User: The target is a lysozyme from Gammaproteobacteria: MSHAKKISNDFAPGPELYVRVRQGFVGQDSSLNRWCIENGVNRHSAMSCLKGVWNGPKGRALRQKIIEASGISN
The starting design is a 74-residue minibinder: PSFHERFFAKLEEVGLAEYAVAGFDVLMDSVFDGASKAQMFEAAKKAMNGDEEKGKKIFEAFIEALEESLAAEQ

A model of the two together, with the target as the first chain:
Amino acid sequence: MSHAKKISNDFAPGPELYVRVRQGFVGQDSSLNRWCIENGVNRHSAMSCLKGVWNGPKGRALRQKIIEASGISN
Amino acid sequence: PSFHERFFAKLEEVGLAEYAVAGFDVLMDSVFDGASKAQMFEAAKKAMNGDEEKGKKIFEAFIEALEESLAAEQ
């Protein structure tokens, strides 16, 4: 319904997002680190974009991809 | 300290703290795209409006912070 149309705006980058994303992967019996290995993503890149310290166009795109993969946007 | 904290501290030491966020974004985007060190240096220089000295300092701080962060993972 209406709450599904704002997925990208619900998750401000920061330490809290980083924790929530890791929790999302744990809920899938996985981990952020495993996702990074499987997708060829450096874990420092993943952490930096989720915490918001890396916020260029590539960082913003990667952040959204990880959020969606973690399942927390569902 | 984390990778980005090392980088920001190094830029503060050389008086370039105001460029830390832009420099980090540009260099992280470049690394994510698979850029060579030469391409990363050019990207840092471009972000500094062609200022070669500032670009070099930002690039060197990034490489040093990265190397220190990788060594610390031992």
């Amino acid at each position: 319904m209406s709450h599904a149309k704002k997925i990208s705006n619900d998750f401000a980058p920061g330490p809290e997002l980083y924790v929530r994303v890791r929790q999302g992967f744990v809920g899938q019996d996985s981990s952020l680190n495993r996702w990074c290995i499987e997708n060829g993503v450096n874990r420092h890149s993943a952490m930096s974009c989720l915490k918001g310290v890396w916020n260029g166009p590539k960082g913003r795109a990667l952040r959204q991809k990880i959020i969606e993969a973690s399942g927390i946007s569902n | 300290p984390s990778f980005h904290e090392r980088f920001f501290a190094k830029l503060e030491e050389v008086g370039l703290a105001e460029y830390a966020v832009a420099g980090f974004d540009v260099l992280m985007d470049s690394v994510f795209d698979g850029a060579s060190k030469a391409q990363m240096f050019e990207a840092a220089k471009k972000a500094m409006n062609g200022d070669e000295e500032k670009g070099k300092k930002i690039f060197e701080a990034f490489i040093e912070a990265l190397e220190e962060s990788l060594a610390a993972e031992q």
How does it sit on the target?

Expert: Binder helix 2 supplies most of the interface. Its F24, M28 and F32 surround target W54, with F24 also reaching target S48 and V53, M28 target S45, and F32 target K58 and L62. Binder D25 hydrogen-bonds to the target's N55 backbone, D29 hydrogen-bonds to target W54, and D33 forms a salt bridge with target K58. On helix 1, binder H4 rests against target V53; on helix 4, E73 engages target R43 and H44.

All structures and effects here are computed rather than measured, with each outcome reflecting how a structure prediction model rates the interface. Each variant is compared with the template, the best design so far.

User: What does D29L/E73R do?

Expert: The modelled interaction gets much weaker. Leucine cannot keep binder D29's hydrogen bond to target W54, and arginine puts a positive charge where E73 pairs with target R43. Either could hurt, but the variant cannot be placed reliably, so this is inference. The starting design remains the template.

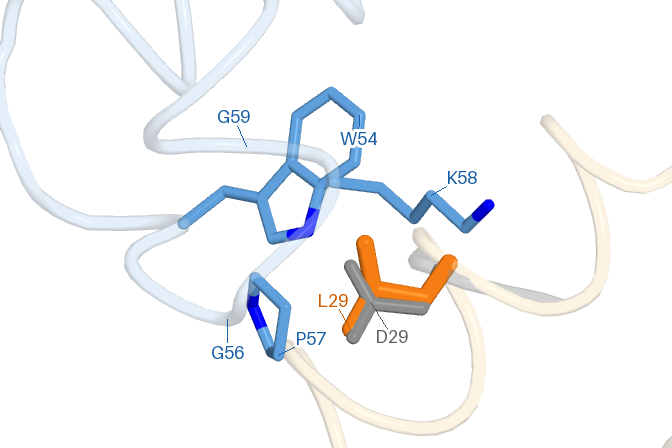
D29L overlaid on the template's pose near target W54, G56, P57, K58 and G59, with the old side chain gray, the new one orange and target residues blue. Dashes in these pictures mark polar contacts in a single prediction; the text follows the consensus of the predictions, so the two can differ.

User: And D25E/L66Y?

Expert: Predicted affinity rises sharply, and this becomes the template. On binder helix 4, L66 has no stable partner, whereas tyrosine lies against target H44 and hydrogen-bonds to N42, a polar patch suited to a ring with a hydroxyl. Binder E25 gives up the bond to target N55 and only grazes that loop. Tyrosine looks the likelier contributor, though neither mutation is tested alone.

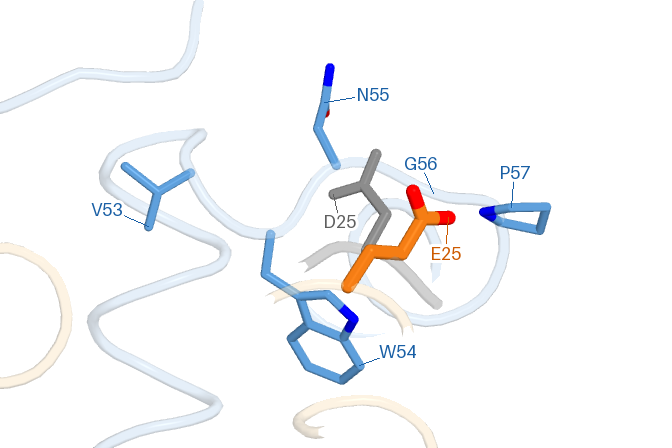
D25E beside target V53, W54, N55, G56 and P57.

User: What happens with E25K/F32A?

Expert: It is predicted to weaken binding greatly. Alanine removes the binder ring that covers target W54, K58 and L62, while lysine reverses a charge beside the target's W54 loop. With no dependable pose, the cause stays uncertain.

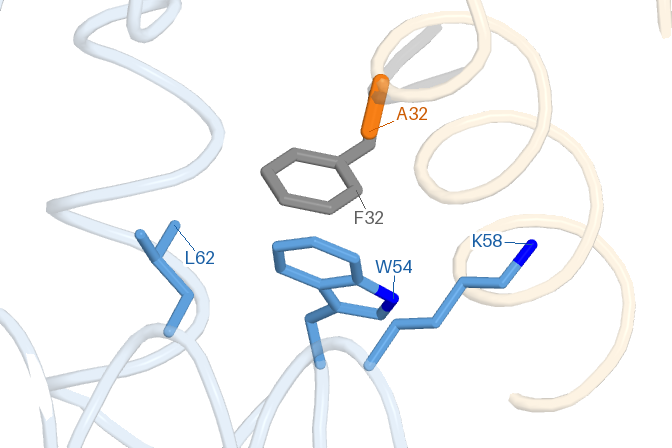
F32A overlaid on the template's pose, with target W54, K58 and L62.

User: How about P1M/L70D?

Expert: The pair is computed to be favorable, and both mutations join the template. Binder L70 only brushes target H44, but aspartate forms a salt bridge with target R43, and binder E73 now also leans on that arginine. A second acid plausibly suits this positive patch. Binder position 1 has no lasting contact before or after.

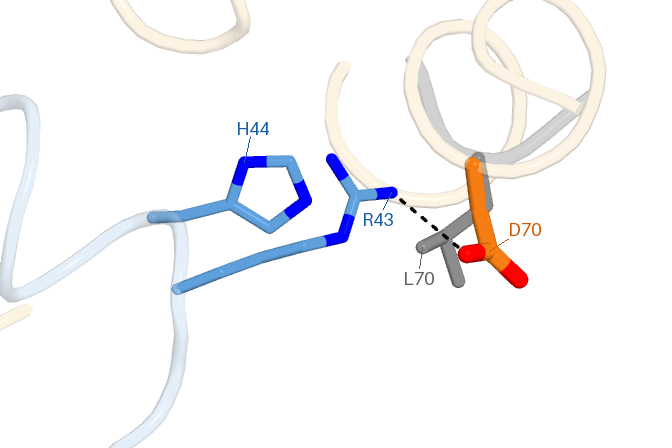
L70D with target R43 and H44.

User: What about V31F/F32R?

Expert: Predicted affinity falls steeply. Binder V31, which skims target N42, becomes much bulkier, and a charge replaces the ring lying against target W54 and L62. Crowding or the cost of burying arginine could be responsible, but the model offers no trustworthy arrangement to check.

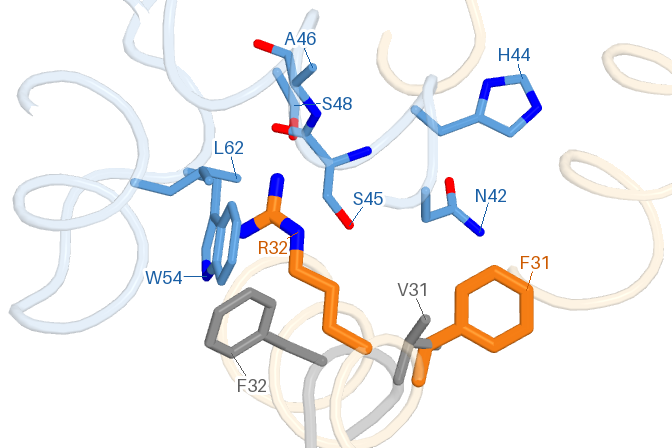
V31F/F32R overlaid on the template's pose, near target N42, H44, S45, W54 and L62.

User: How does F24L/D33R fare?

Expert: It is computed to be strongly unfavorable. Leucine keeps none of binder F24's contacts with target S48, V53 and W54, and binder M28 leaves target H44. Arginine loses D33's salt bridge to target K58 and instead grazes target R20 and S73, suggesting that the binder has shifted.

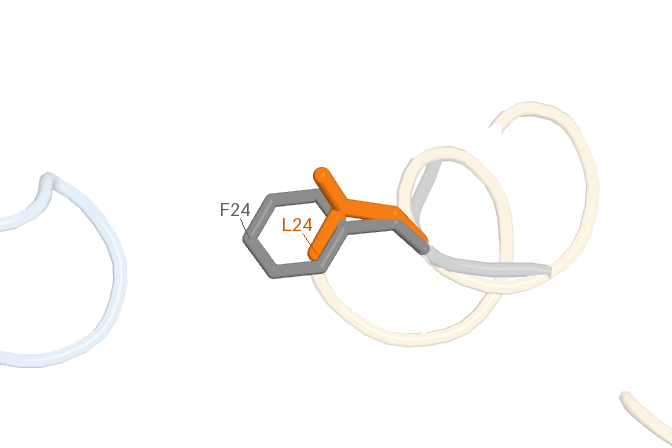
F24L with the earlier binder overlaid on the new pose, and no target residue near enough to draw.

User: And V31G/E73T?

Expert: The modelled interaction becomes far weaker. Threonine still hydrogen-bonds to target R43 but cannot supply E73's salt bridge. Glycine loses a faint contact with target N42 and may loosen binder helix 2, where M28 and D29 draw away from target H44 and K58. New contacts from binder E25 to target W54 and N55 do not compensate.

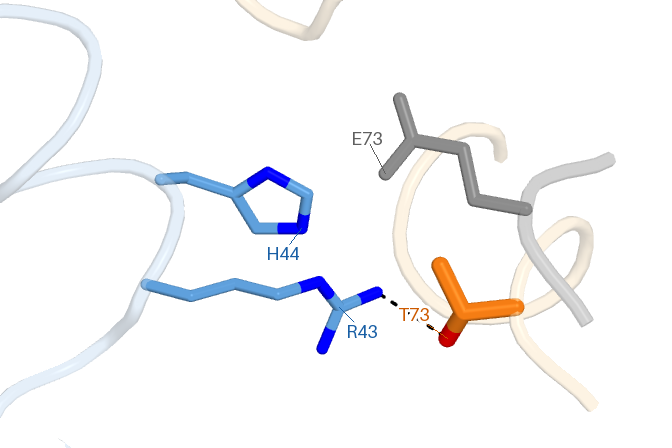
E73T beside target R43 and H44.

User: What does M28I/E73D give?

Expert: Predicted affinity falls, although isoleucine still meets target H44, S45 and W54, and aspartate still pairs with target R43. Nearby contacts shift both ways: binder F24 loses target W54, while binder D29 trades packing against target K58 for a salt bridge. The branched or shorter side chains may fit less well, but the contacts give no clear explanation.

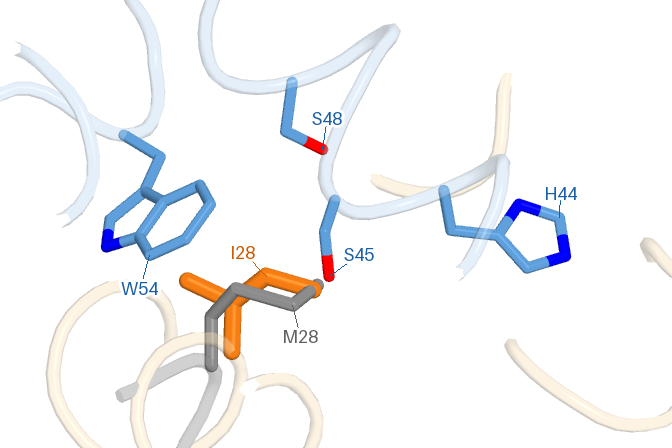
M28I with target H44, S45, S48 and W54.

User: What is the effect of F3Y/E73L?

Expert: This variant is predicted to weaken binding substantially. Leucine touches target H44 but forfeits E73's salt bridge with target R43. Binder F3 rests on target H44 in the template, and tyrosine loses that contact. Both losses may matter.

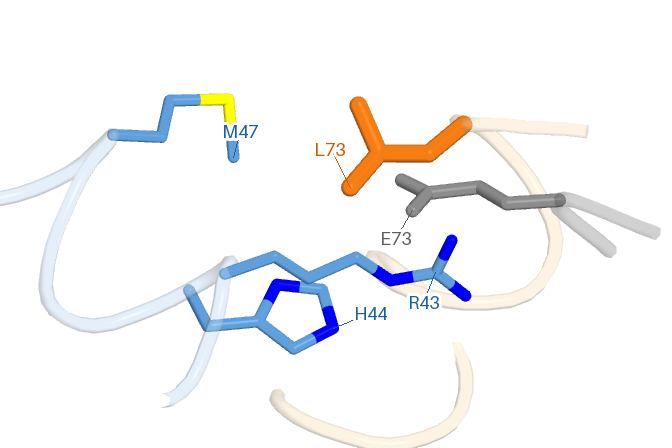
E73L near target R43, H44 and M47.

User: And H4Y/M28T?

Expert: The computed effect is very unfavorable. Tyrosine retains binder H4's contact with target V53. Threonine keeps target S45 and W54 but, unlike M28, does not reach H44, so a short polar residue may fill this space poorly.

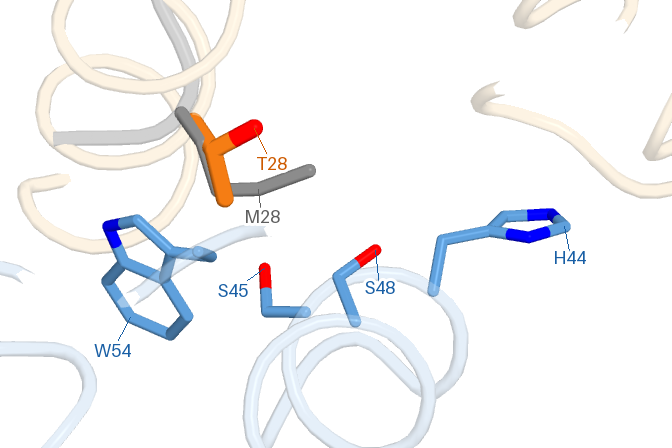
M28T with target H44, S45, S48 and W54.

User: How does F24V/D33N compare?

Expert: Expected affinity drops a long way. Valine holds target V53 and W54 but loses S48, and asparagine reduces binder D33's salt bridge with target K58 to a hydrogen bond. Those losses seem to outweigh gains elsewhere, including binder V31 and Y66 settling against target N42.

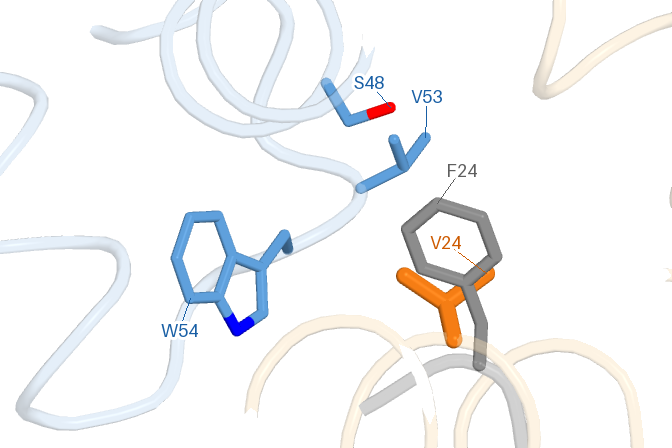
F24V beside target S48, V53 and W54.

User: What about F3Y/S69L?

Expert: The modelled interaction gets weaker. Here binder Y3 keeps F3's contact with target H44. Leucine also presses on that histidine, which S69 only brushes, and binder E73 sits less closely against target R43. Extra bulk at 69 may disturb this patch.

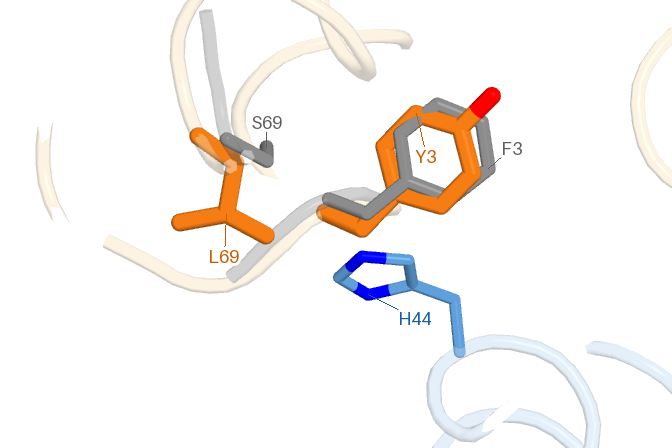
F3Y/S69L around target H44.

User: What does F32W/S69H do?

Expert: Predicted affinity falls sharply, despite added contacts. Tryptophan keeps target W54, K58 and L62 and adds V41, histidine meets target H44 more fully than serine, and binder E25 gains hydrogen bonds to the target's N55 and G56 backbone. The contacts do not explain the loss.

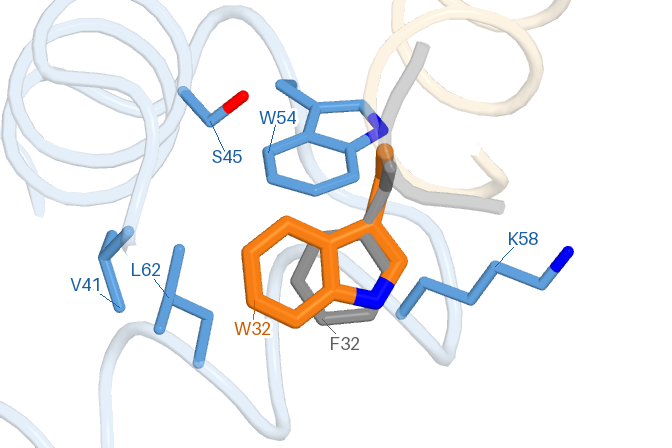
F32W with target V41, S45, W54, K58 and L62.

User: And M28G/F32L?

Expert: It is predicted to weaken binding greatly, and no reliable pose emerges. Both mutations shrink binder side chains around target W54. Glycine also removes the side chain that reaches target H44 and S45, and may destabilize the binder helix.

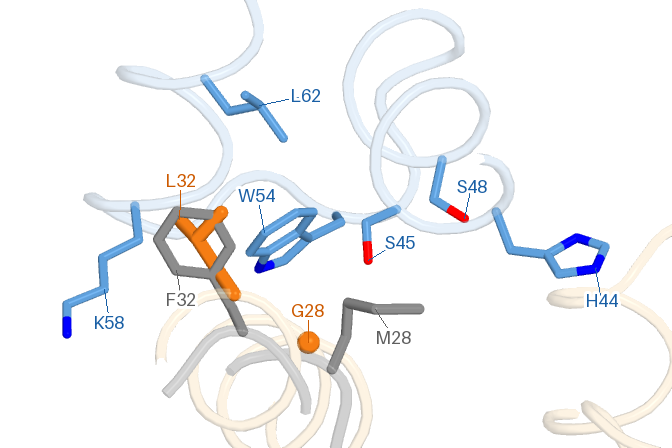
M28G/F32L overlaid on the template's pose, with target H44, S45, S48, W54, K58 and L62.

User: What happens with F32G/Y66W?

Expert: Predicted affinity is about unchanged, so the template stays. Glycine abandons binder F32's contacts with target W54, K58 and L62, while tryptophan covers target N42 as well as H44, which Y66 already touches. The larger ring may offset the loss. At least alongside W66, F32 is dispensable.

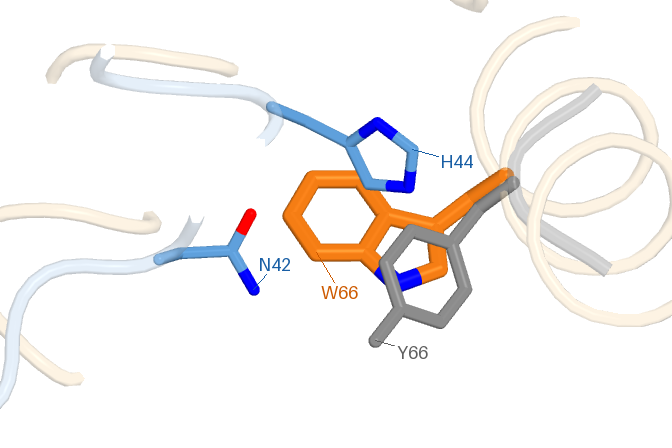
Y66W beside target N42 and H44.

User: How about S69H/D70Q?

Expert: The pair is computed to be unfavorable. Glutamine offers target R43 a hydrogen bond in place of D70's salt bridge. Histidine lies closer to target H44 than serine does, while binder E73 loses its snug fit against target R43. Lost charge and added bulk are both plausible causes.

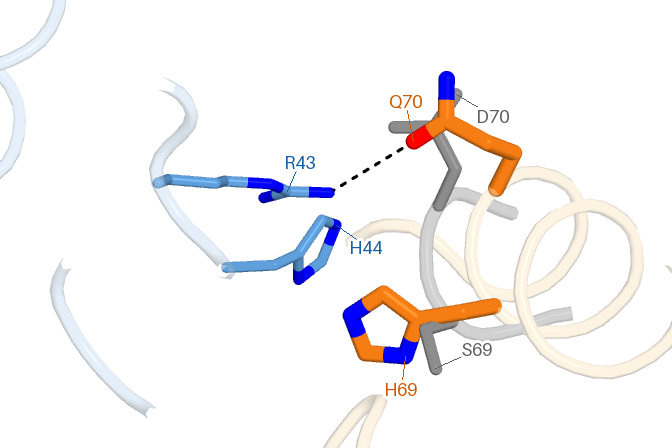
S69H/D70Q with target R43 and H44.

User: And A47Y/D70E?

Expert: The modelled interaction holds roughly steady, and neither mutation is kept. Glutamate preserves the salt bridge to target R43 and adds a hydrogen bond to H44, suggesting that charge matters more than length here. Binder position 47, on helix 3, engages the target in neither form.

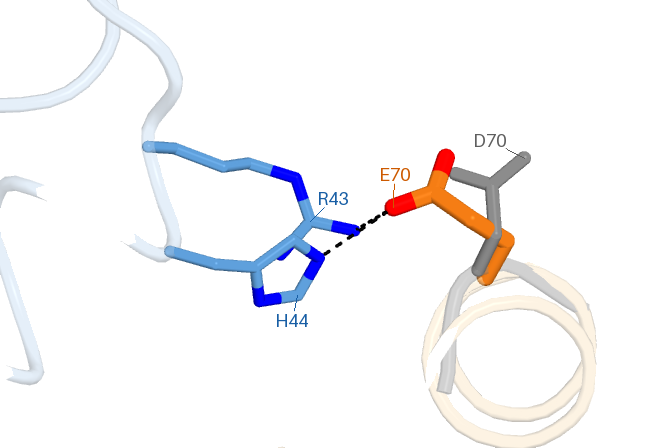
D70E beside target R43 and H44.

User: What does H4F/F24V give?

Expert: Predicted binding is much the same, leaving the template in place. Phenylalanine maintains binder H4's contact with target V53, while valine keeps target W54 but loses S48 and V53. The more hydrophobic ring at 4 may compensate, as may new contacts from binder E25 to target G56 and from binder V31 and Y66 to target N42.

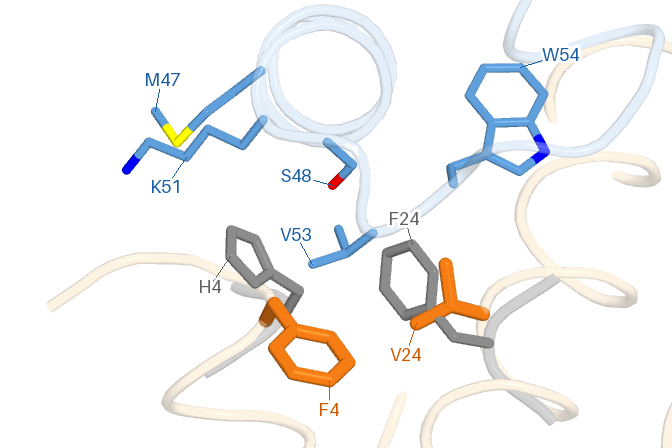
H4F/F24V near target M47, S48, K51, V53 and W54.

User: How does H4Y/Q74Y fare?

Expert: It is predicted to strengthen binding and becomes the template. Binder Y4 rests on target V53 as histidine does, and position 74 has no stable contact either way. Elsewhere, binder V31 and D70 settle against target N42 and H44, respectively. The gain may come from subtle reseating and cannot be assigned to either mutation. It does point to M28T as the likelier problem in H4Y/M28T.

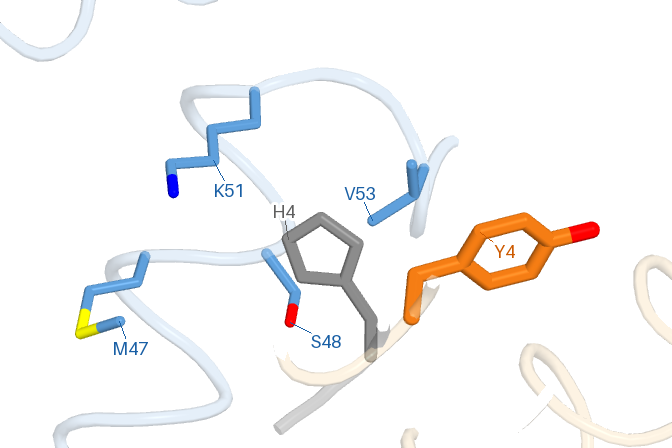
H4Y with target M47, S48, K51 and V53.

User: Which design is best overall?

Expert: The one carrying P1M/H4Y/D25E/L66Y/L70D/Q74Y. Its interface is confidently modelled, and its predicted binding is far stronger than the starting design's. Its sequence is: MSFYERFFAKLEEVGLAEYAVAGFEVLMDSVFDGASKAQMFEAAKKAMNGDEEKGKKIFEAFIEAYEESDAAEY

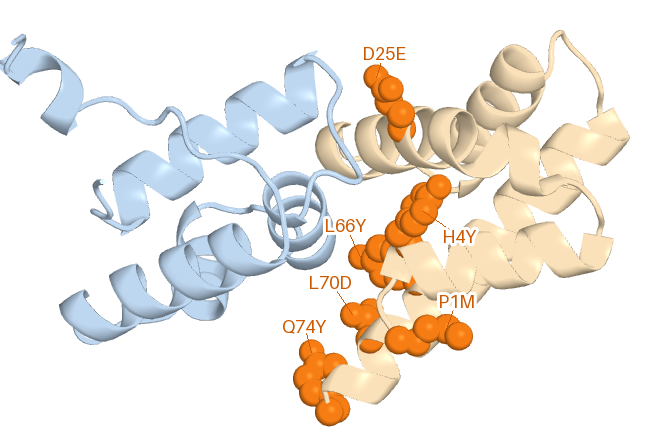
The whole final complex, with the target pale blue, the binder pale orange and side chains that differ from the start as orange spheres.

User: What does this target want from a binder?

Expert: The predictions favor hydrophobic cover for target V53 and W54, flanked by acids. Binder F24, M28 and F32 enclose target W54, with an aromatic residue at binder 4 against target V53. Binder D29 hydrogen-bonds to target W54, and D33 pairs with target K58. At target N42, R43 and H44, the preference is for a large aromatic at binder 66, aspartate or glutamate at 70 and glutamate at 73, supported by binder F3 and V31.

Because mutations come in pairs, single-position lessons are inferences. Still, predicted affinity falls in every variant that replaces binder M28, F3 or V31, enlarges S69, or removes the negative charge at 29, 33, 70 or 73. Binder F24 and F32 can each shrink without a net predicted cost, but only in variants with a larger ring at 4 or 66, respectively. Otherwise, the predictions favor keeping both phenylalanines.